The starting design is a nanobody that sits side-on against its target, using its framework and CDR3 loop. The target is a heavy-metal-associated domain-containing protein from Flavobacterium. All structures and binding outcomes here are computed, and none comes from an experiment.

Target sequence: MKNLFLGMLLLVVTLSTQAQDKKNKNAKYTIAVNGNCEQCQRRIQKAAFSVDGVKMANWNIETHKLEVTINEEKTSVGEVKKTVAKVGHDAGEVRATKESYDNLHHCCQYVREEPIK

Starting nanobody: QVQLVETGGGLVQPGGSLRLSCTASGFSISMYYMNWVRQAPGKGLEWLSGINQGTGRTYYADSVKGRFTISRDNAKNTLYLQMNSLQPDDTAVYFCAKGGGVIGTNPGQMGLSIWGQGTQVTVSS

Predicted structure:
């Protein structure tokens, strides 16, 4: 009488080091944002701050770069881009809607490039 | 009509102190996460401090921690920022801003929807 059961493959796949995704509470990003004036600067920066988790927003009129500091536990750079685009300003790959762009004051209507598909 | 009005700015020497006030109308500050934000000349917006509407817990950006103190008087519907040990790079327009009523732990991460017109603080010798 044999009770020879081959032991399970108890090769424990406990070695899955689940890299714990530590969100950066002070993540810094630079986003290309179209615009041309101080009214654009105010609009872009306040739009960024309307997003939960934004700690700093600085859009440079000369370089057209928006620098943001964000808490990635609350938001992402993608959410900032979407929100800036909703107020009329193309942000990275996110285009402002025709409506939001057309609602800009005439002298704030920057030149737009063709969409990237 | 919803409005925030900042007062108390001015010219101060390095090392000096100022207390800013922000009076709200059209809503109760006790219902919302209230914040201070500044804009240095030629720079963007920087969140400084917030106070939780429920717990009264206060939060500060690292750049001002230990020097600035946020407080409120709900009966006067007024938010305060006590600023000590002021330096030239504290020169800015200071805004108060209404956040949401969301249960968050870090006020700099609350969307800001209503802003005051700002008060100028100039730190110069």
């Amino acid at each position: 009488m044999k009770n020879l059961f081959l032991g399970m493959l108890l090769l424990v796949v406990t070695l899955s080091t689940q890299a714990q995704d530590k969100k950066n509470k002070n993540a810094k990003y630079t986003i290309a944002v179209n615009g041309n004036c101080e009214q654009c600067q105010r609009r872009i920066q306040k739009a960024a701050f309307s997003v939960d988790g934004v700690k700093m927003a600085n859009w440079n009129i000369e370089t057209h770069k928006l620098e943001v500091t964000i808490n990635e536990e609350k938001t992402s750079v993608g959410e900032v881009k979407k929100t800036v685009a909703k107020v009329g300003h193309d942000a990275g790959e996110v285009r402002a809607t025709k409506e939001s762009y057309d609602n800009l004051h005439h002298c704030c209507q920057y030149v737009r490039e063709e969409p990237i598909k | 009509q919803v409005q925030l009005v900042e007062t108390g700015g001015g010219l101060v020497q390095p090392g000096g102190s100022l207390r800013l006030s922000c009076t709200a109308s059209g809503f109760s500050i006790s219902m919302y996460y209230m914040n201070w934000v500044r804009q240095a000349p030629g720079k963007g917006l920087e969140w400084l401090s917030g106070i939780n509407q429920g717990t009264g817990r206060t939060y500060y950006a690292d750049s001002v921690k230990g020097r600035f103190t946020i407080s409120r008087d709900n009966a006067k519907n007024t938010l305060y920022l006590q600023m000590n040990s002021l330096q030239p790079d504290d020169t800015a327009v200071y805004f108060c801003a209404k956040g949401g009523g969301v249960i968050g732990t870090n006020p700099g991460q609350m969307g800001l929807s209503i802003w005051g017109q700002g008060t100028q603080v100039t730190v110069s010798s």

Numbering runs sequentially along each chain, without an antibody scheme. In the nanobody framework, L45, W47 and W115 gather around the target's helical F49, and also rest against target Q45, K55 and K46, respectively. The backbones of L45 and W47 pair with those of target strand residues A57 and K55, while the backbone of nanobody G44 hydrogen-bonds to target N58. In CDR3, Q109 lies against target K55, and the backbones of G111 and L112 bond to target D52 and F49. This design is the first lead, and all mutations are in the nanobody.

## Design 1: G111L

What happens when G111L places a leucine in CDR3?

Prediction: It binds far more weakly than the starting design. The glycine backbone bonds to D52 in a target loop, whereas the mutant has no reliable placement. A side chain may crowd this close approach.

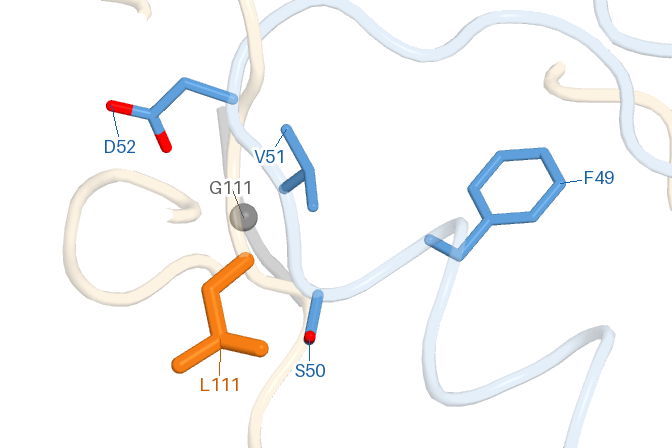
G111L is overlaid on the earlier pose, with the old residue gray, the new one orange and target F49, S50, V51 and D52 blue. Only one of the repeated predictions is pictured each time, with dashes for its possible hydrogen bonds; the discussion ignores those that don't recur across predictions.

## Design 2: M110K and G111N

How does the polar CDR3 pair M110K and G111N fare?

Prediction: Much weaker binding is expected. In the current lead, M110 grazes target D52 and G111 bonds to it; with both replaced, the complex becomes uncertain. Losing glycine could be enough, so lysine's own effect is unknown.

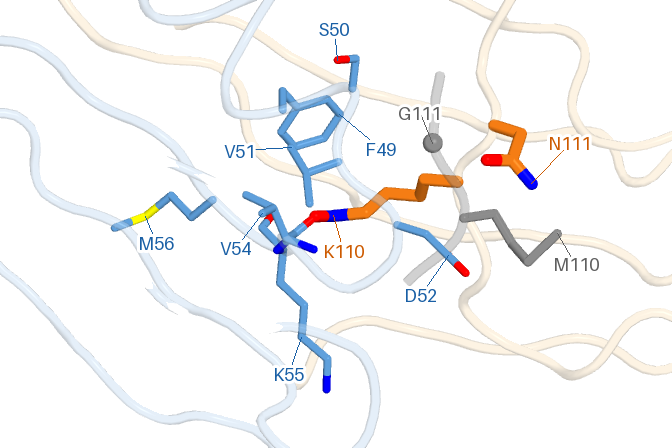
M110K and G111N appear with nearby target residues, including F49, D52 and K55.

## Design 3: G111P

What does G111P do by stiffening the loop?

Prediction: The design is predicted to bind far more weakly, and no dependable pose emerges. Proline restricts backbone angles and lacks an amide hydrogen, either of which could disrupt the bond that glycine makes to target D52.

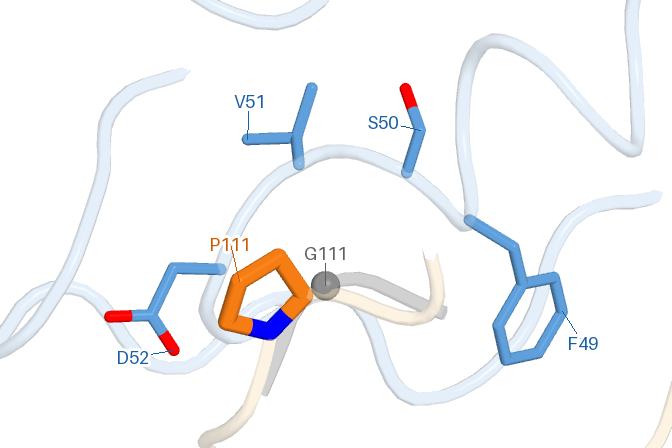
G111P is shown beside target residues F49 to D52.

## Design 4: L112H

One step along CDR3, what follows from L112H?

Prediction: Modelled binding weakens sharply. L112 pairs its backbone with that of target F49, but the histidine design cannot be placed with confidence. Histidine has the same backbone groups, which suggests that side-chain shape or polarity matters here too.

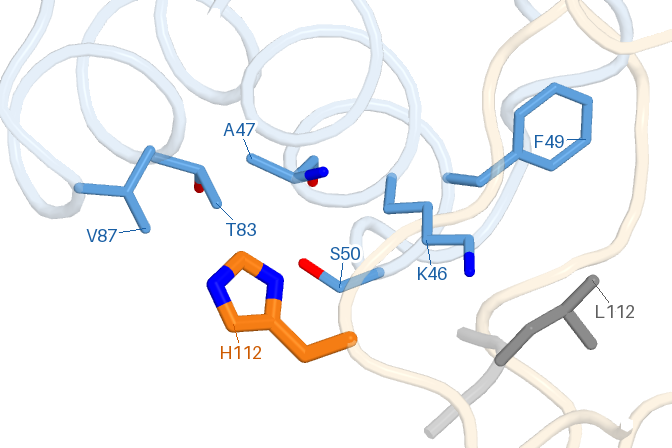
L112H is laid onto the earlier pose among target K46, A47, F49, S50, T83 and V87.

## Design 5: L112A

How does trimming the side chain with L112A affect binding?

Prediction: The nanobody is expected to bind much more weakly. Its position, and with it the backbone bond to target F49, becomes uncertain. Alanine probably offers too little hydrophobic surface to settle beside the aromatic ring.

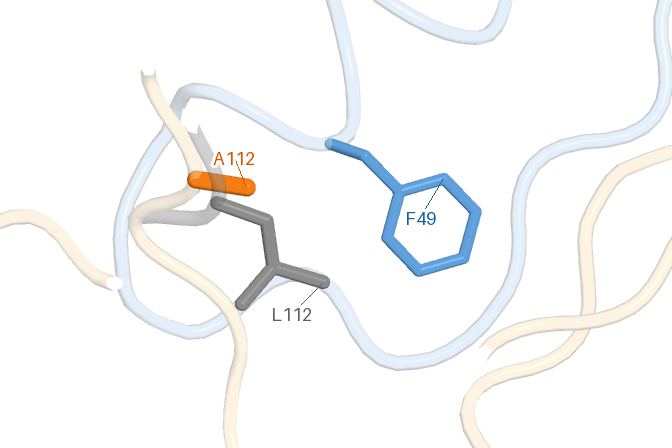
L112A is shown next to target F49.

## Design 6: L112Y

What comes of introducing an aromatic ring through L112Y?

Prediction: It binds far more weakly than the current lead. No convincing arrangement replaces leucine's backbone pairing with target F49. Aromatic rings can stack, but a rigid tyrosine may not fit where the framework already surrounds F49.

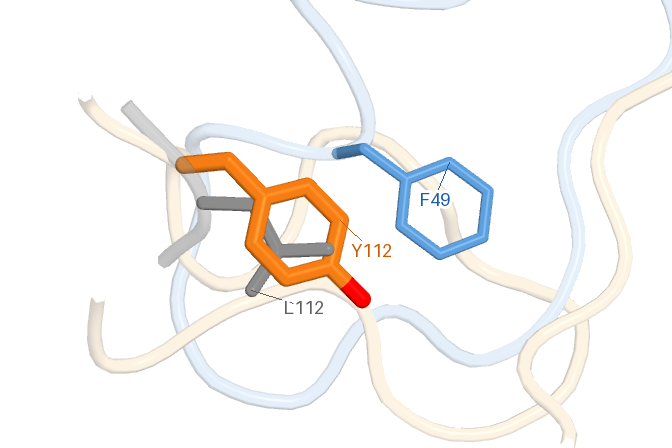
L112Y is superimposed on the earlier pose beside target F49.

## Design 7: G111F

How does the nanobody respond to G111F?

Prediction: Computed binding is much weaker. The pose that brings G111 to target D52 is no longer well defined. A large nonpolar ring seems poorly suited to a tight approach beside an acidic residue.

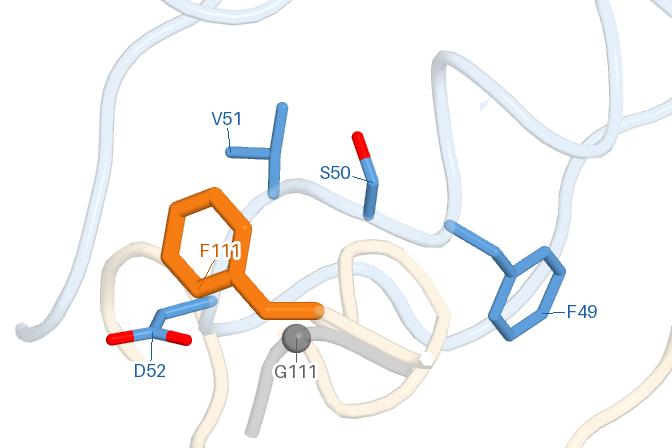
G111F is overlaid on the earlier pose near target F49 to D52.

## Design 8: G111Y

What about G111Y, whose ring carries a hydroxyl?

Prediction: This design is also predicted to bind far more weakly. Tyrosine could in principle bond to target D52, as the glycine backbone does, yet no credible complex forms. The hydroxyl apparently cannot offset the bulk or the lost flexibility.

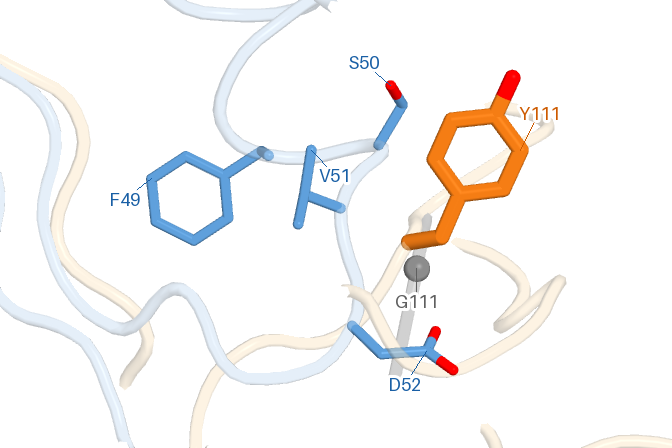
G111Y is placed on the earlier pose alongside target F49 to D52.

## Design 9: L112K

What is the effect of adding a positive charge with L112K?

Prediction: Expected affinity falls steeply. Leucine's backbone bond to target F49 gives way to an unresolved interface. Lysine has a long hydrocarbon stem, but its charged tip may be costly to shield from water near F49.

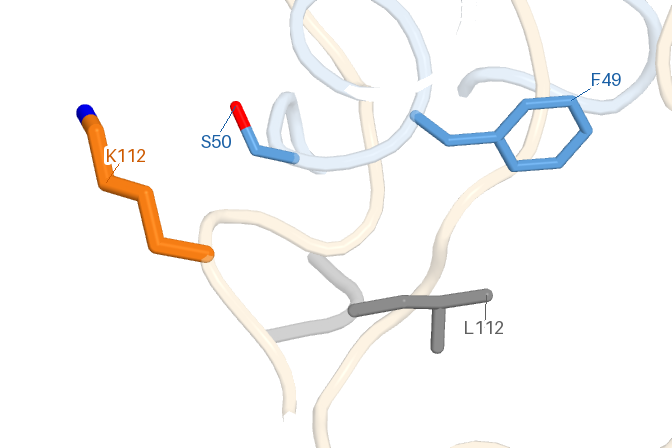
L112K is laid onto the earlier pose near target F49 and S50.

## Design 10: M110N

How does M110N, in CDR3, compare with the current lead?

Prediction: It binds more tightly in the model and becomes the current lead. Methionine only brushes target D52, while N110 makes a backbone hydrogen bond to it. Because the bond uses the main chain, the smaller, polar side chain may help indirectly, by letting the loop settle differently.

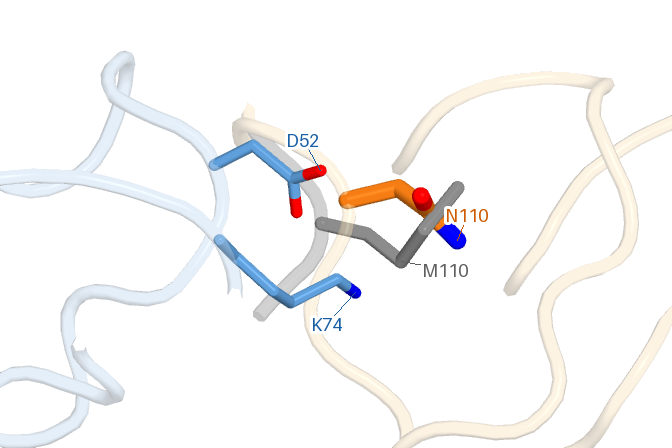
M110N is shown with target D52 and K74.

## Design 11: L112V

With M110N in place, what does L112V do?

Prediction: Tighter binding is expected, so L112V is carried forward with M110N. Like leucine in the preceding lead, valine rests against target F49 and pairs with its backbone. Framework V37 now reaches F49 too. A compact, branched side chain may let the framework close in while supplying hydrophobic surface that alanine lacks.

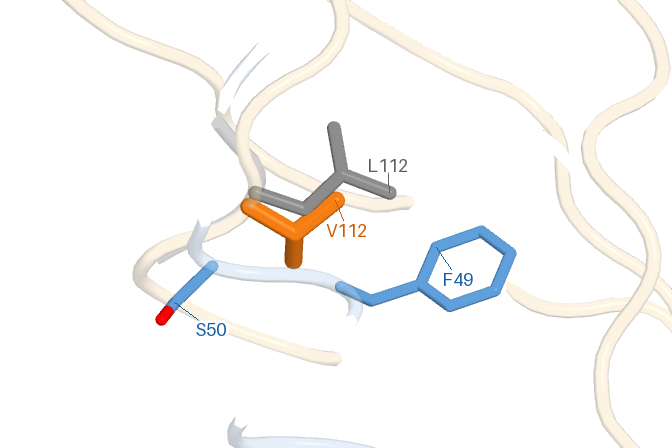
L112V appears beside target F49 and S50.

## Design 12: P107Q

Earlier in CDR3, what results from P107Q?

Prediction: The design is predicted to bind far more weakly than the current lead. Proline scarcely meets target K74, whereas Q107 gains a backbone hydrogen bond to it. The contacts do not explain the loss, and they show that an added bond need not improve a design.

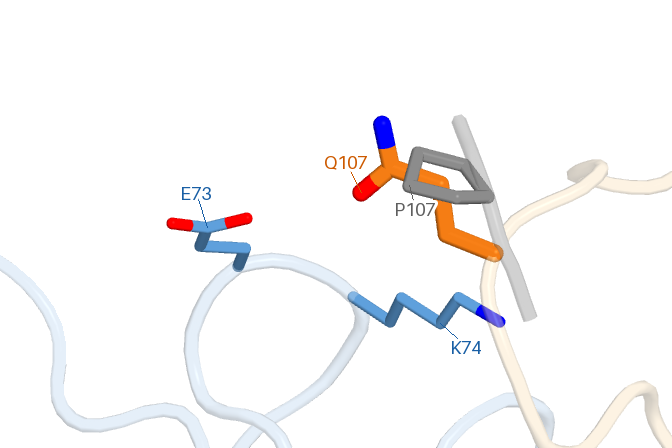
P107Q is shown near target E73 and K74.

## Design 13: P107I

How does the hydrophobic mutation P107I fare?

Prediction: It binds much more weakly in the model. Proline's light touch on target K74 disappears, isoleucine finds no lasting partner, and the nanobody shifts on the target. A greasy side chain may have little to gain at this charged edge.

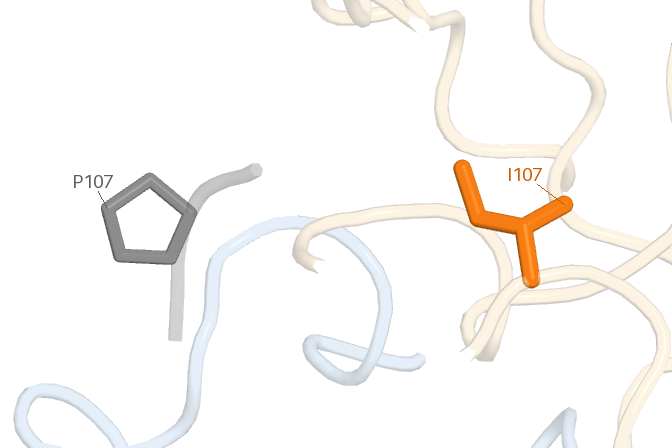
P107I is shown with the old binder laid onto the new pose and no target residue near enough to draw.

## Design 14: V112F

What happens when V112F enlarges the hydrophobic side chain?

Prediction: Modelled binding becomes far weaker. Valine both packs and pairs backbones with target F49, but the phenylalanine design has no trustworthy pose. Taken with histidine and tyrosine, this suggests that rings fit poorly here, whatever their polarity.

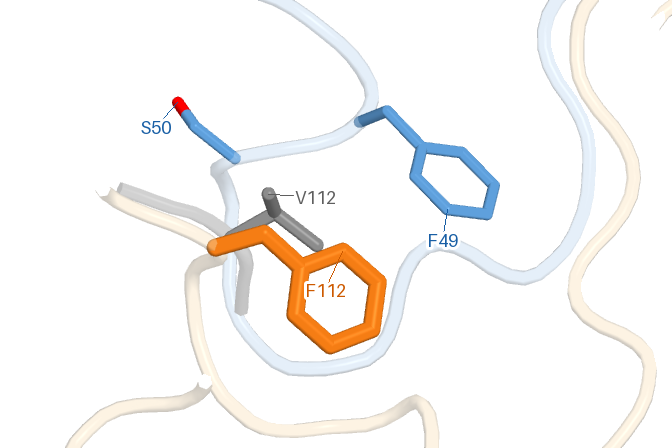
V112F is shown with target F49 and S50.

## Design 15: N106D

What does a negative charge in CDR3, from N106D, change?

Prediction: The design is expected to bind about as tightly as the current lead, which keeps N106. Asparagine and aspartate both only skim target K74, perhaps too loosely for the opposite charges to matter.

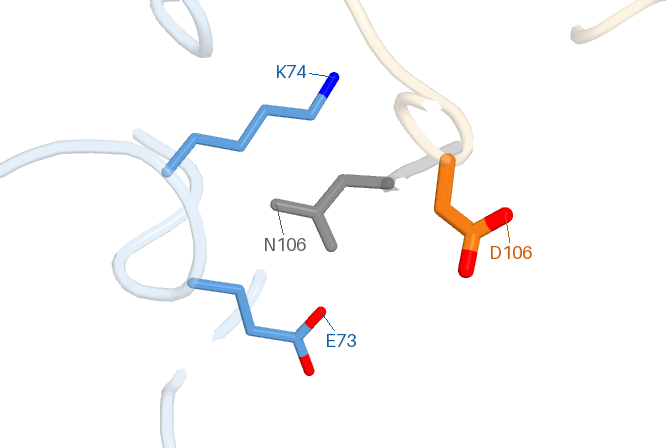
N106D appears near target E73 and K74.

## Design 16: G111S

How does a small side chain, introduced by G111S, affect the current lead?

Prediction: It binds far more weakly in the model. Glycine's backbone bond to target D52 is replaced by no clear binding mode. Since even serine is disfavored, the loop may need a conformation that only glycine adopts easily.

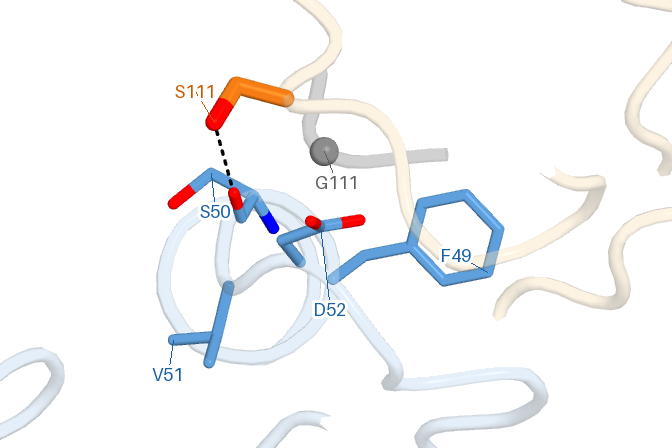
G111S is shown alongside target F49 to D52.

## Design 17: G54V and P107D

What do G54V in CDR2 and P107D in CDR3 do together?

Prediction: The design is predicted to bind more tightly, and both mutations join the current lead. Nanobody position 54 has no persistent target contact before or after, and D107, like proline, only grazes target K74. Elsewhere, nanobody Q109 gains packing against target G53. Attraction to K74 might distinguish aspartate from glutamine and isoleucine, but neither mutation is tested alone, so neither can take the credit.

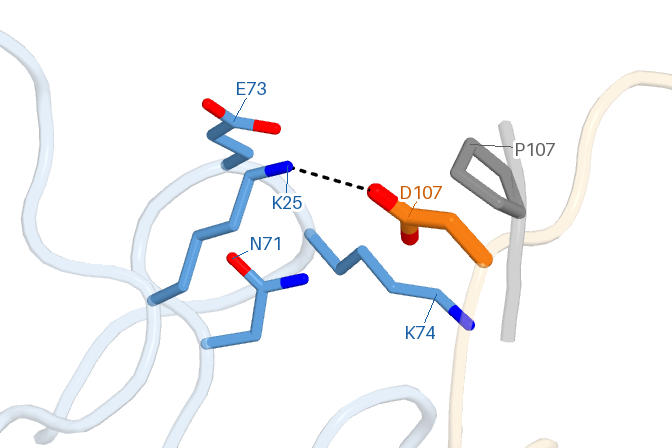
P107D is shown with target K25, N71, E73 and K74.

## Design 18: N110V and G111E

What follows from combining N110V and G111E?

Prediction: Much weaker binding is expected, and the current lead stands. In that lead, N110 now only brushes target D52 while G111 still bonds to it; the mutant cannot be reliably positioned. Glutamate may repel D52, though losing glycine could suffice, and valine's share is unknown.

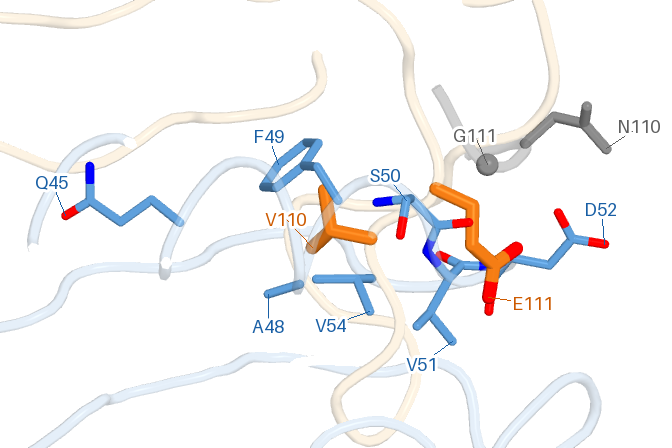
N110V and G111E are overlaid on the earlier pose near target residues including F49, S50 and D52.

## What the target wants

The best design overall is design 17, carrying G54V, P107D, M110N and L112V. It is predicted to bind far more tightly than the starting nanobody, with a confidently modelled interface.

Final nanobody: QVQLVETGGGLVQPGGSLRLSCTASGFSISMYYMNWVRQAPGKGLEWLSGINQVTGRTYYADSVKGRFTISRDNAKNTLYLQMNSLQPDDTAVYFCAKGGGVIGTNDGQNGVSIWGQGTQVTVSS

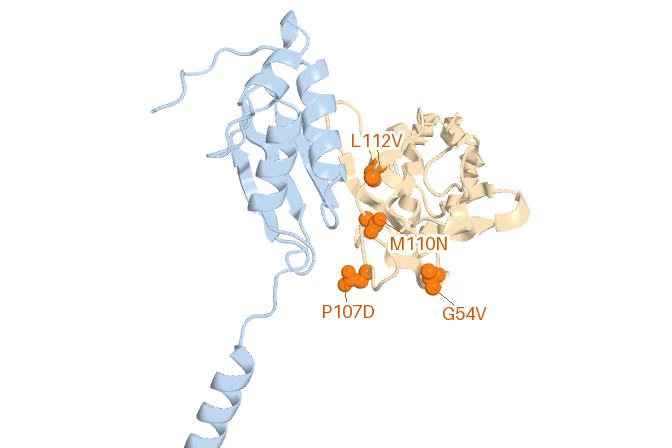
The final complex shows the target in pale blue, the nanobody in pale orange and the side chains that differ from the start as orange spheres.

The predictions favor a hydrophobic cluster around target F49, built from the nanobody's aliphatic V37, L45 and V112 and aromatic W47 and W115. Backbone bonds from G44, L45 and W47 hold the neighboring target strand. Nanobody Q109 offers a polar side chain to the backbone of target F49, G53 and V54, while its own backbone bonds to G53 and K74. The framework and Q109 are never mutated, so their roles rest on the modelled structure alone.

In CDR3, the predictions favor glycine at 111, facing target D52, and a branched aliphatic residue at 112, with valine ahead of leucine. Asparagine is preferred to methionine at 110, and aspartate at 107 is supported only together with valine at nanobody position 54. They argue against replacing G111, against alanine, lysine or a ring at 112, and against glutamine or isoleucine at 107.